Researcher: The target is the peptidase M1 leukotriene A4 hydrolase/aminopeptidase C-terminal domain-containing protein from Chrysemys picta bellii.

Target sequence: MTLSNACVALSQRWIKGKESDLCSFGSADLKDLSSHQLIEFLTLLLLEAPLPVSYVNRMQEVYNFNAVNNSEIRFRWLRLCIQAKWEEAIPWALKMATEQGLTYYRASIAF

Starting nanobody, numbered sequentially along the chain: EVQLVESGGGLVQAGGSLRLSCAASGFTVSSNDMYWYRQAPGKEREWVAAILDNGLIVYADSVKGRFTISRDNSKNTVYLQMNSLKPEDTAVYYCNVYIPENEDYMRLYWGQGTQVTVSS

The predicted pose of the binder on its target:
């Protein structure tokens, strides 16, 4: 699947990377990716064990997903942050759970 | 234009209190999620408290029970009441907000910050 090749490669770099590899990531990684490809990228990360907080923090630093207005991307980014136990994401998780009534958001916050 | 101005910082002894203000212009605080952050010298910025547009209030574990966030919509201002202050609370305190710039992206605005120094 041509759409997923770049997304798969990038997701594997994050999943398999060591903390010393974090400096290799940059905004250019996303330059030509569509919203659909970003959704797939985040989906692939969500299939794995939670990333460490330092990785999520680096990802925000270089990709700036906090500023993305697309709800499909924001939803998956938020889940990734909560799984990593990034405390900064708690207000967003609570707001989304309250407004959307989604039970699995509340279960994610509990962890 | 969007602007945030923090005030109310100062020097206080441990156990003391301060009230910070974040005066906003160019947008309505009651219609946006408002956040307080802090940054100590040599450390990364950390989230402290939030008051969301739906009225929900959330605190970081390190400040729960000691800090209270609130807002006054008539003054378009967010407050952070800080009680039982500890030397570890010494930092520059910032408020921020994300404002939609277009359908795909939001722009992040920060205030200039206000220094809080807690002496032992």
């Amino acid at each position: 699947m041509t759409l997923s090749n770049a997304c798969v490669a990038l997701s594997q770099r994050w999943i398999k990377g060591k903390e010393s590899d974090l400096c290799s990531f940059g905004s250019a990684d996303l330059k030509d990716l569509s919203s659909h490809q970003l959704i797939e990228f985040l989906t692939l990360l969500l299939l794995e064990a939670p990333l460490p907080v330092s990785y999520v923090n680096r990802m925000q630093e270089v990709y700036n997903f906090n500023a993305v207005n697309n709800s499909e991307i924001r939803f998956r980014w938020l889940r990734l942050c909560i799984q990593a136990k990034w405390e900064e994401a708690i207000p967003w998780a609570l707001k989304m759970a309250t407004e959307q009534g989604l039970t699995y958001y509340r279960a994610s916050i509990a962890f | 234009e969007v602007q945030l101005v923090e005030s109310g910082g100062g020097l206080v002894q441990a156990g003391g209190s301060l009230r910070l203000s974040c005066a906003a212009s160019g947008f309505t605080v009651s219609s946006n999620d408002m956040y307080w952050y802090r940054q100590a010298p040599g450390k990364e910025r950390e989230w402290v408290a939030a008051i969301l547009d739906n009225g929900l209030i959330v605190y970081a574990d390190s400040v729960k029970g000691r800090f209270t966030i609130s807002r006054d919509n008539s003054k378009n201002t967010v407050y952070l009441q800080m009680n039982s202050l500890k030397p570890e609370d010494t930092a520059v305190y910032y408020c921020n907000v994300y404002i939609p710039e277009n359908e795909d992206y939001m722009r992040l605005y920060w205030g200039q910050g206000t220094q809080v120094t807690v002496s032992s």

Modeller: All structures and binding outcomes here are computed predictions, not measurements.

Researcher: Would A50G/Y98P/N102R bind better or worse than the starting design?

Modeller: Far worse, by prediction. Originally, the binder's A50 in CDR2 rests against target P91, while in CDR3, Y98 lies against target N66 and A67, and N102 makes a backbone hydrogen bond to target N69. The variant has no reliable pose. Proline may distort CDR3, but the edits cannot be judged separately.

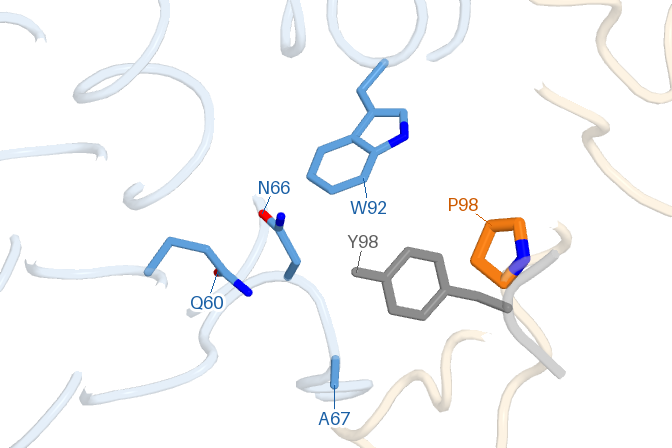
Y98P laid onto the earlier pose, with the old side chain gray, the new one orange, and target Q60, N66, A67 and W92 blue. The close-ups each come from a single predicted structure, whose polar contacts are dashed; the description keeps to bonds found in a majority of the models.

Researcher: Characterise the binding outcome of Y35E/L52Y/N102Y.

Modeller: Predicted binding is severely impaired. The binder's Y35 in CDR1 touches target P91 and hydrogen-bonds to target W92, and L52 in CDR2 meets target P91 and K95. With these and N102 replaced, no convincing complex emerges. A charged glutamate may suit that largely nonpolar patch poorly.

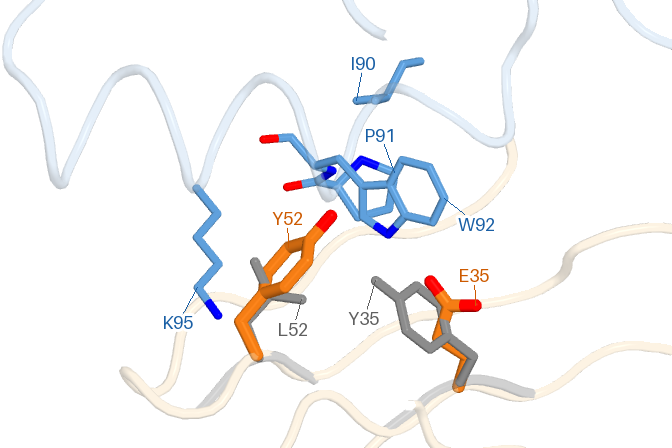
L52Y and Y35E laid onto the earlier pose, near target P91, W92 and K95.

Researcher: What does A50G/P100L/M106I do to affinity?

Modeller: It sharply reduces predicted affinity. In CDR3, P100 has no consistent contact, but M106 pairs its backbone with target A67 and leans on target A67 and N69. Branching close to the backbone could disturb that pairing, though the variant's placement is too uncertain to tell.

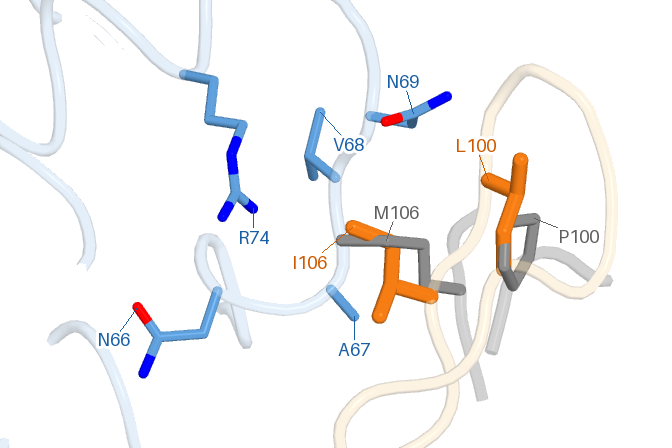
M106I and P100L with target A67, N69 and R74.

Researcher: Does L52A alone loosen the binder's hold?

Modeller: Yes, the predicted hold is much weaker, with no dependable pose. Leucine reaches target P91 and K95, whose ring and long side chain offer hydrocarbon surface. Alanine is probably too short to cover it.

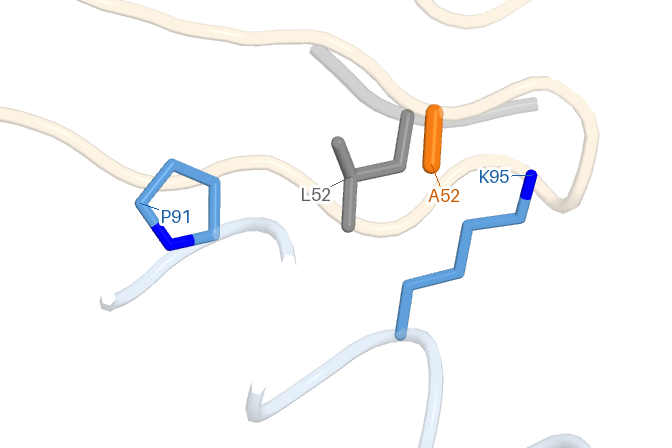
L52A with target P91 and K95.

Researcher: Does N54H/Y98L/D104E make the binder stickier?

Modeller: No, it is modelled as far less sticky. The binder's N54 in CDR2 only grazes target T98 and E99, whereas Y98 covers target N66 and A67, and D104 in CDR3 bonds backbone to backbone with target N69. The variant cannot be placed reliably, so the cause stays open.

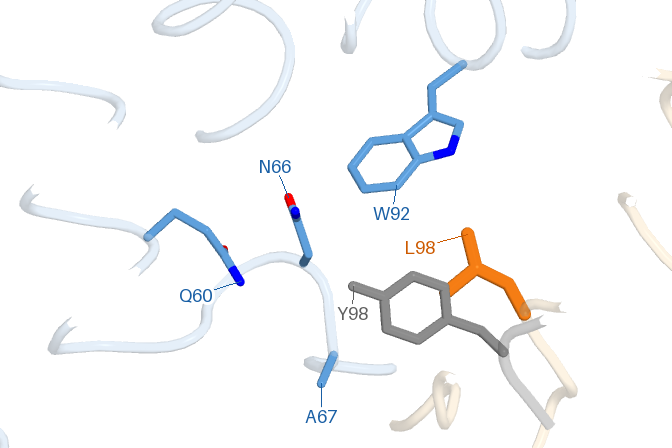
Y98L laid onto the earlier pose, near target N66 and A67.

Researcher: Any binding penalty from M106L?

Modeller: Essentially none is predicted, and no bonus either, so the starting design remains the incumbent. Leucine keeps the backbone bond to target A67 and the packing against target A67 and N69, as seems reasonable for a nonpolar residue of similar size.

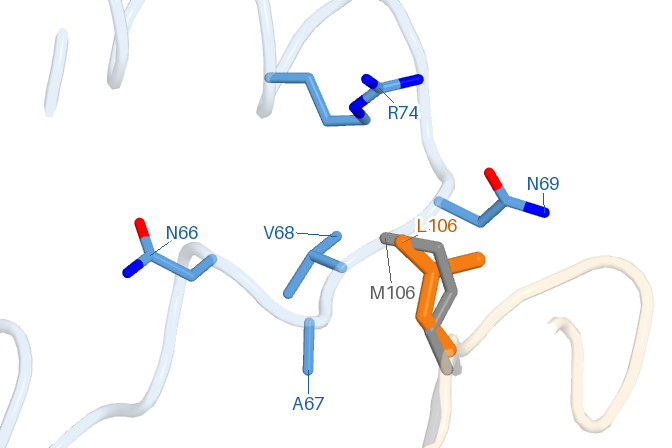
M106L with target A67, N69 and R74.

Researcher: Would A50F/Y59T/P100D bind better or worse than the incumbent?

Modeller: Far worse, in the prediction, and without a trustworthy pose. The binder's Y59 in CDR2 only brushes target E87, and P100 has no steady partner. Its A50 already sits against target P91, so phenylalanine may crowd that spot, although this edit is not isolated.

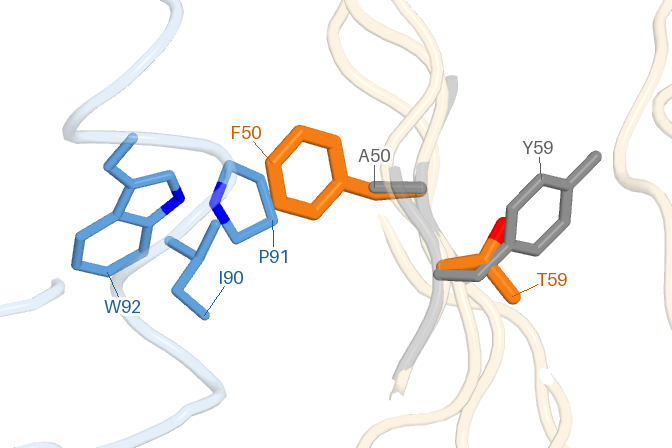
A50F and Y59T laid onto the earlier pose, near target I90, P91 and W92.

Researcher: How does binding fare with D33Q/A50V/E103K?

Modeller: It is predicted to be badly impaired. The binder's D33 in CDR1 forms a salt bridge with target K95, which neutral glutamine cannot. Valine adds bulk beside target P91, and E103K reverses a CDR3 charge where the backbone bonds to target N69. No clear pose emerges to distinguish these possible causes.

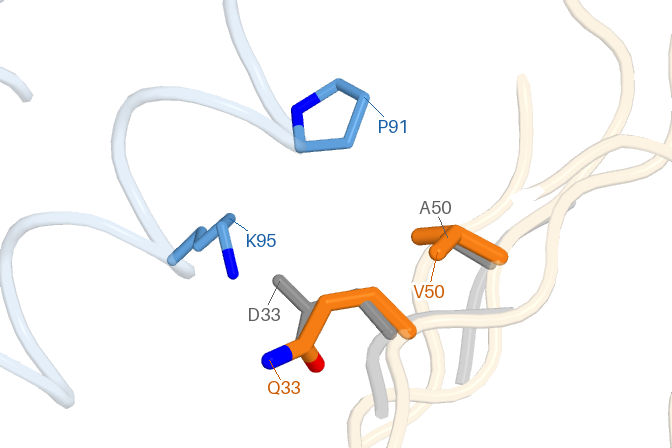
D33Q and A50V with target P91 and K95.

Researcher: What does L56I/M106K/L108R do to affinity?

Modeller: It raises predicted affinity, and this design becomes the incumbent. In CDR3, L108 has no steady contact, but R108 forms a salt bridge with target E88. K106 keeps the backbone bond and packing with target A67, though it stops packing against target N69 and lies near the like-charged target R74. In CDR2, position 56 goes from resting on target L94 to skimming target L94 and T98.

Elsewhere, binder Y98 gains a hydrogen bond to target N66, and binder D53 is no longer close to the like-charged target E99. The new salt bridge plausibly helps, but no single edit can take the credit.

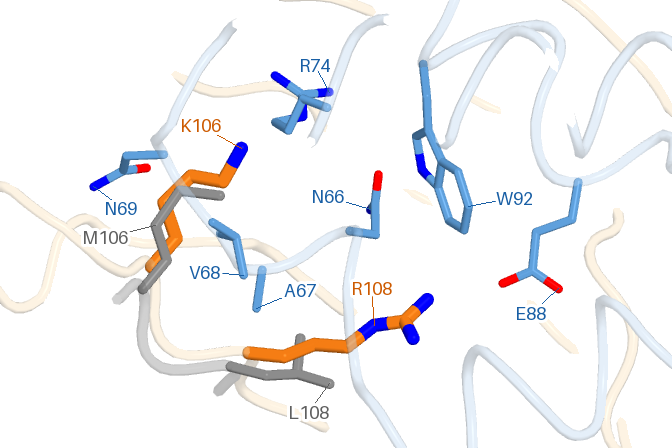
M106K and L108R with target A67, R74 and E88.

Researcher: Does E103T/D104Q/K106T loosen the new incumbent's hold?

Modeller: Yes, the computed hold drops greatly. These CDR3 residues make backbone bonds to target N69 and A67. The replacements could make such bonds in principle, but no credible complex appears, perhaps because the loop's shape or charge changes.

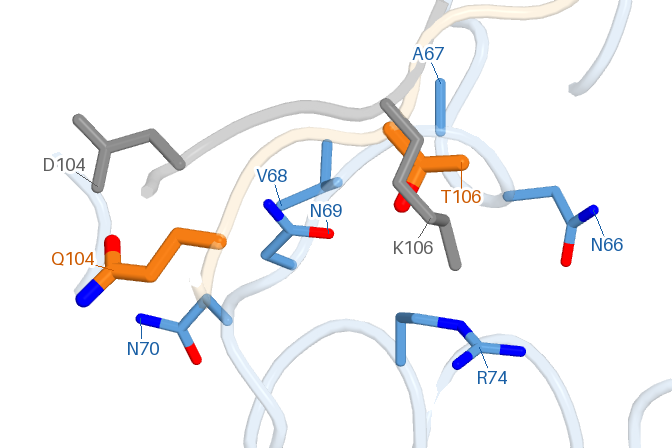
K106T and D104Q laid onto the earlier pose, near target A67, N69 and R74.

Researcher: Does L52F/D53E/D104G make the binder stickier?

Modeller: No, far less sticky by prediction, with its placement unresolved. In the incumbent's CDR2, L52 lies against target K95 and D53 forms a salt bridge with it. Larger replacements may fit poorly, while glycine may loosen the CDR3 backbone that bonds to target N69.

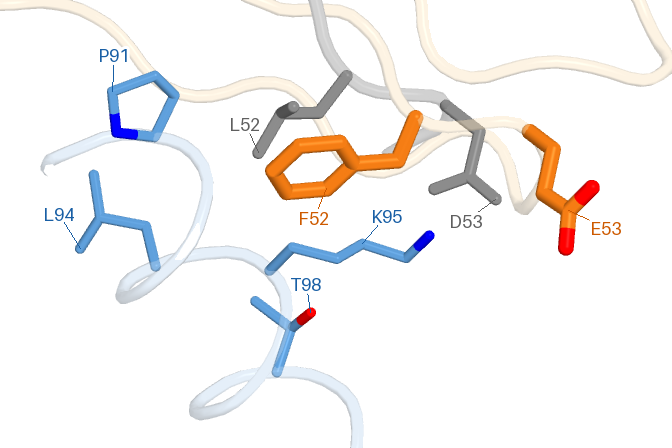
L52F and D53E with target P91, L94, K95 and T98.

Researcher: Any binding penalty from I57T?

Modeller: None; it is a predicted bonus, and the edit joins the incumbent. Neither isoleucine nor the smaller, polar threonine at this CDR2 position touches the target consistently, so the contacts do not explain the gain.

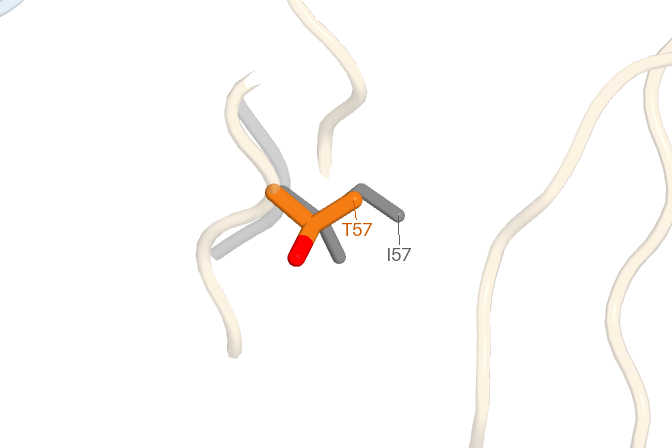
I57T, with no target residue close enough to draw.

Researcher: Would D104N bind better or worse than that incumbent?

Modeller: Far worse, as modelled. The backbone bond to target N69 survives, so the contacts do not account for it. Asparagine is nearly aspartate's shape but neutral, suggesting that the negative charge matters.

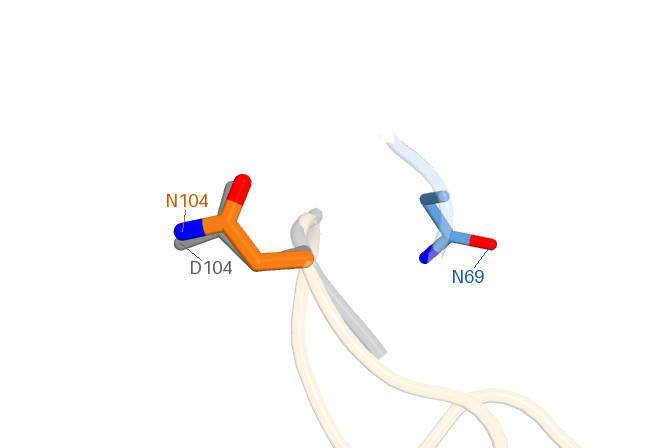
D104N with target N69.

Researcher: Characterise the binding outcome of Y98L/D104S/K106Y.

Modeller: Computed binding is heavily impaired. The incumbent's Y98 and K106 both hydrogen-bond to target N66 and rest against target A67. This design replaces both, removes the aspartate beside target N69, and has no reliable pose. Given D104N, losing that aspartate might be enough by itself.

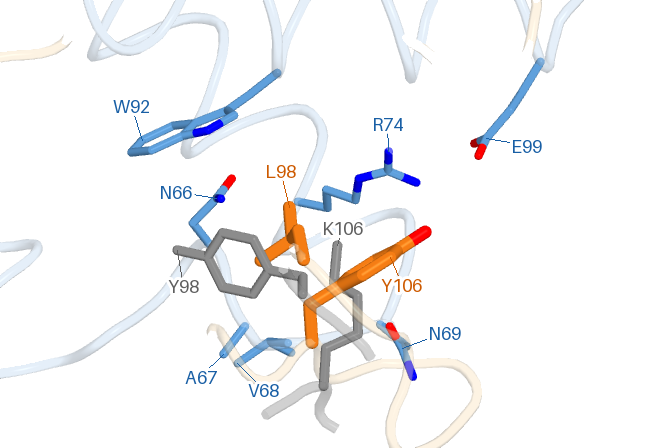
K106Y and Y98L laid onto the earlier pose, near target N66, A67 and R74.

Researcher: What does D53M do to affinity?

Modeller: It greatly reduces expected affinity. Aspartate's salt bridge with target K95 gives way to a glancing contact from uncharged methionine. As the only edit, it suggests that this charge pairing is important.

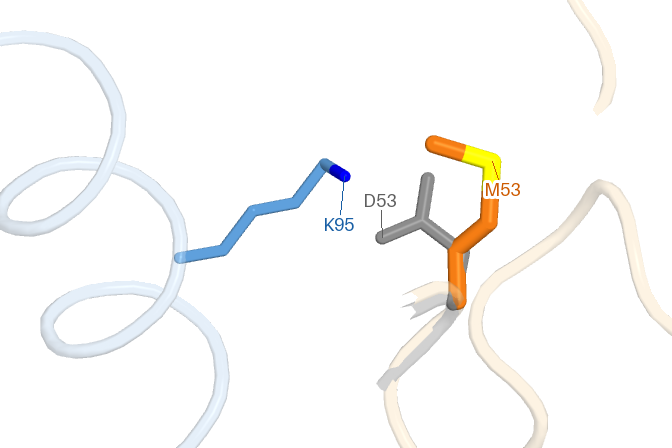
D53M with target K95.

Researcher: Does L52Y/Y98L/K106R loosen the hold?

Modeller: Yes, the predicted hold is reduced. Binder Y52 stays against target K95 and bonds to the backbone of target P91, but loses the packing on target L94. L98 gives up tyrosine's hydrogen bond and packing, only brushing target N66. R106 keeps its contacts with target A67, trades a hydrogen bond to target N66 for one to target N69, and presses against the like-charged target R74.

The framework contacts shift too. Binder Y37 swaps its hydrogen bond with target E88 for bonds to that residue's backbone and target W92, binder W47 exchanges target E87 for I90, and binder E44 loses target N57. Which change costs most is unclear.

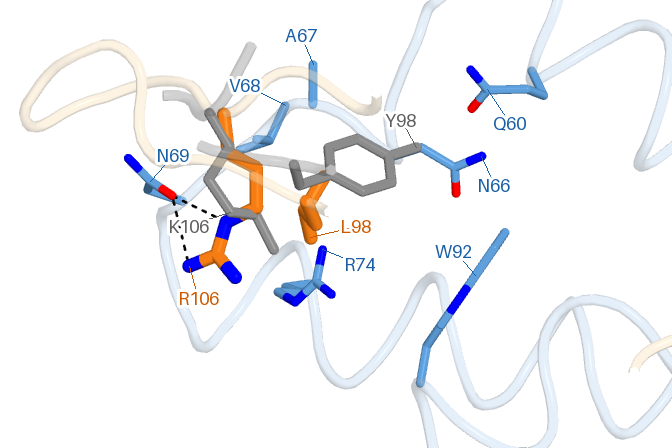
K106R and Y98L with target N66, A67, N69 and R74.

Researcher: Which design is best overall?

Modeller: The one carrying L56I/I57T/M106K/L108R. It is predicted to bind far better than the start, with moderate confidence in its interface.

Final sequence: EVQLVESGGGLVQAGGSLRLSCAASGFTVSSNDMYWYRQAPGKEREWVAAILDNGITVYADSVKGRFTISRDNSKNTVYLQMNSLKPEDTAVYYCNVYIPENEDYKRRYWGQGTQVTVSS

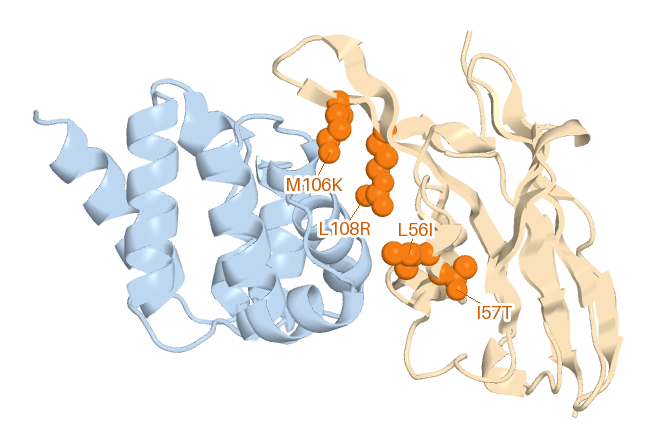
The whole final complex, with the target pale blue, the binder pale orange, and side chains that differ from the start as orange spheres.

Researcher: What does this target want from a binder?

Modeller: The predictions favor complementary charges around a nonpolar patch. Binder aspartates 33 and 53 pair with target K95, and arginine 108 with target E88. Between them, the binder's aromatic Y35 and W47 and small A50 cover target P91, while its L52 lies on target L94 and K95. Framework Y37 and E44 add hydrogen bonds to target E88 and N57.

In CDR3, they favor tyrosine 98 against target N66 and A67, aspartate at 104, and backbone bonds from positions 102 to 104 and 106 to target N69 and A67. Position 106 accommodates methionine, leucine or, alongside other edits, lysine. In CDR2, threonine is favored at 57 despite having no steady contact.

The clearest things to avoid are shrinking binder L52 to alanine and neutralising its D53 or D104. Replacing its A50 or Y98 also looks unfavorable, though that evidence comes only from combined edits.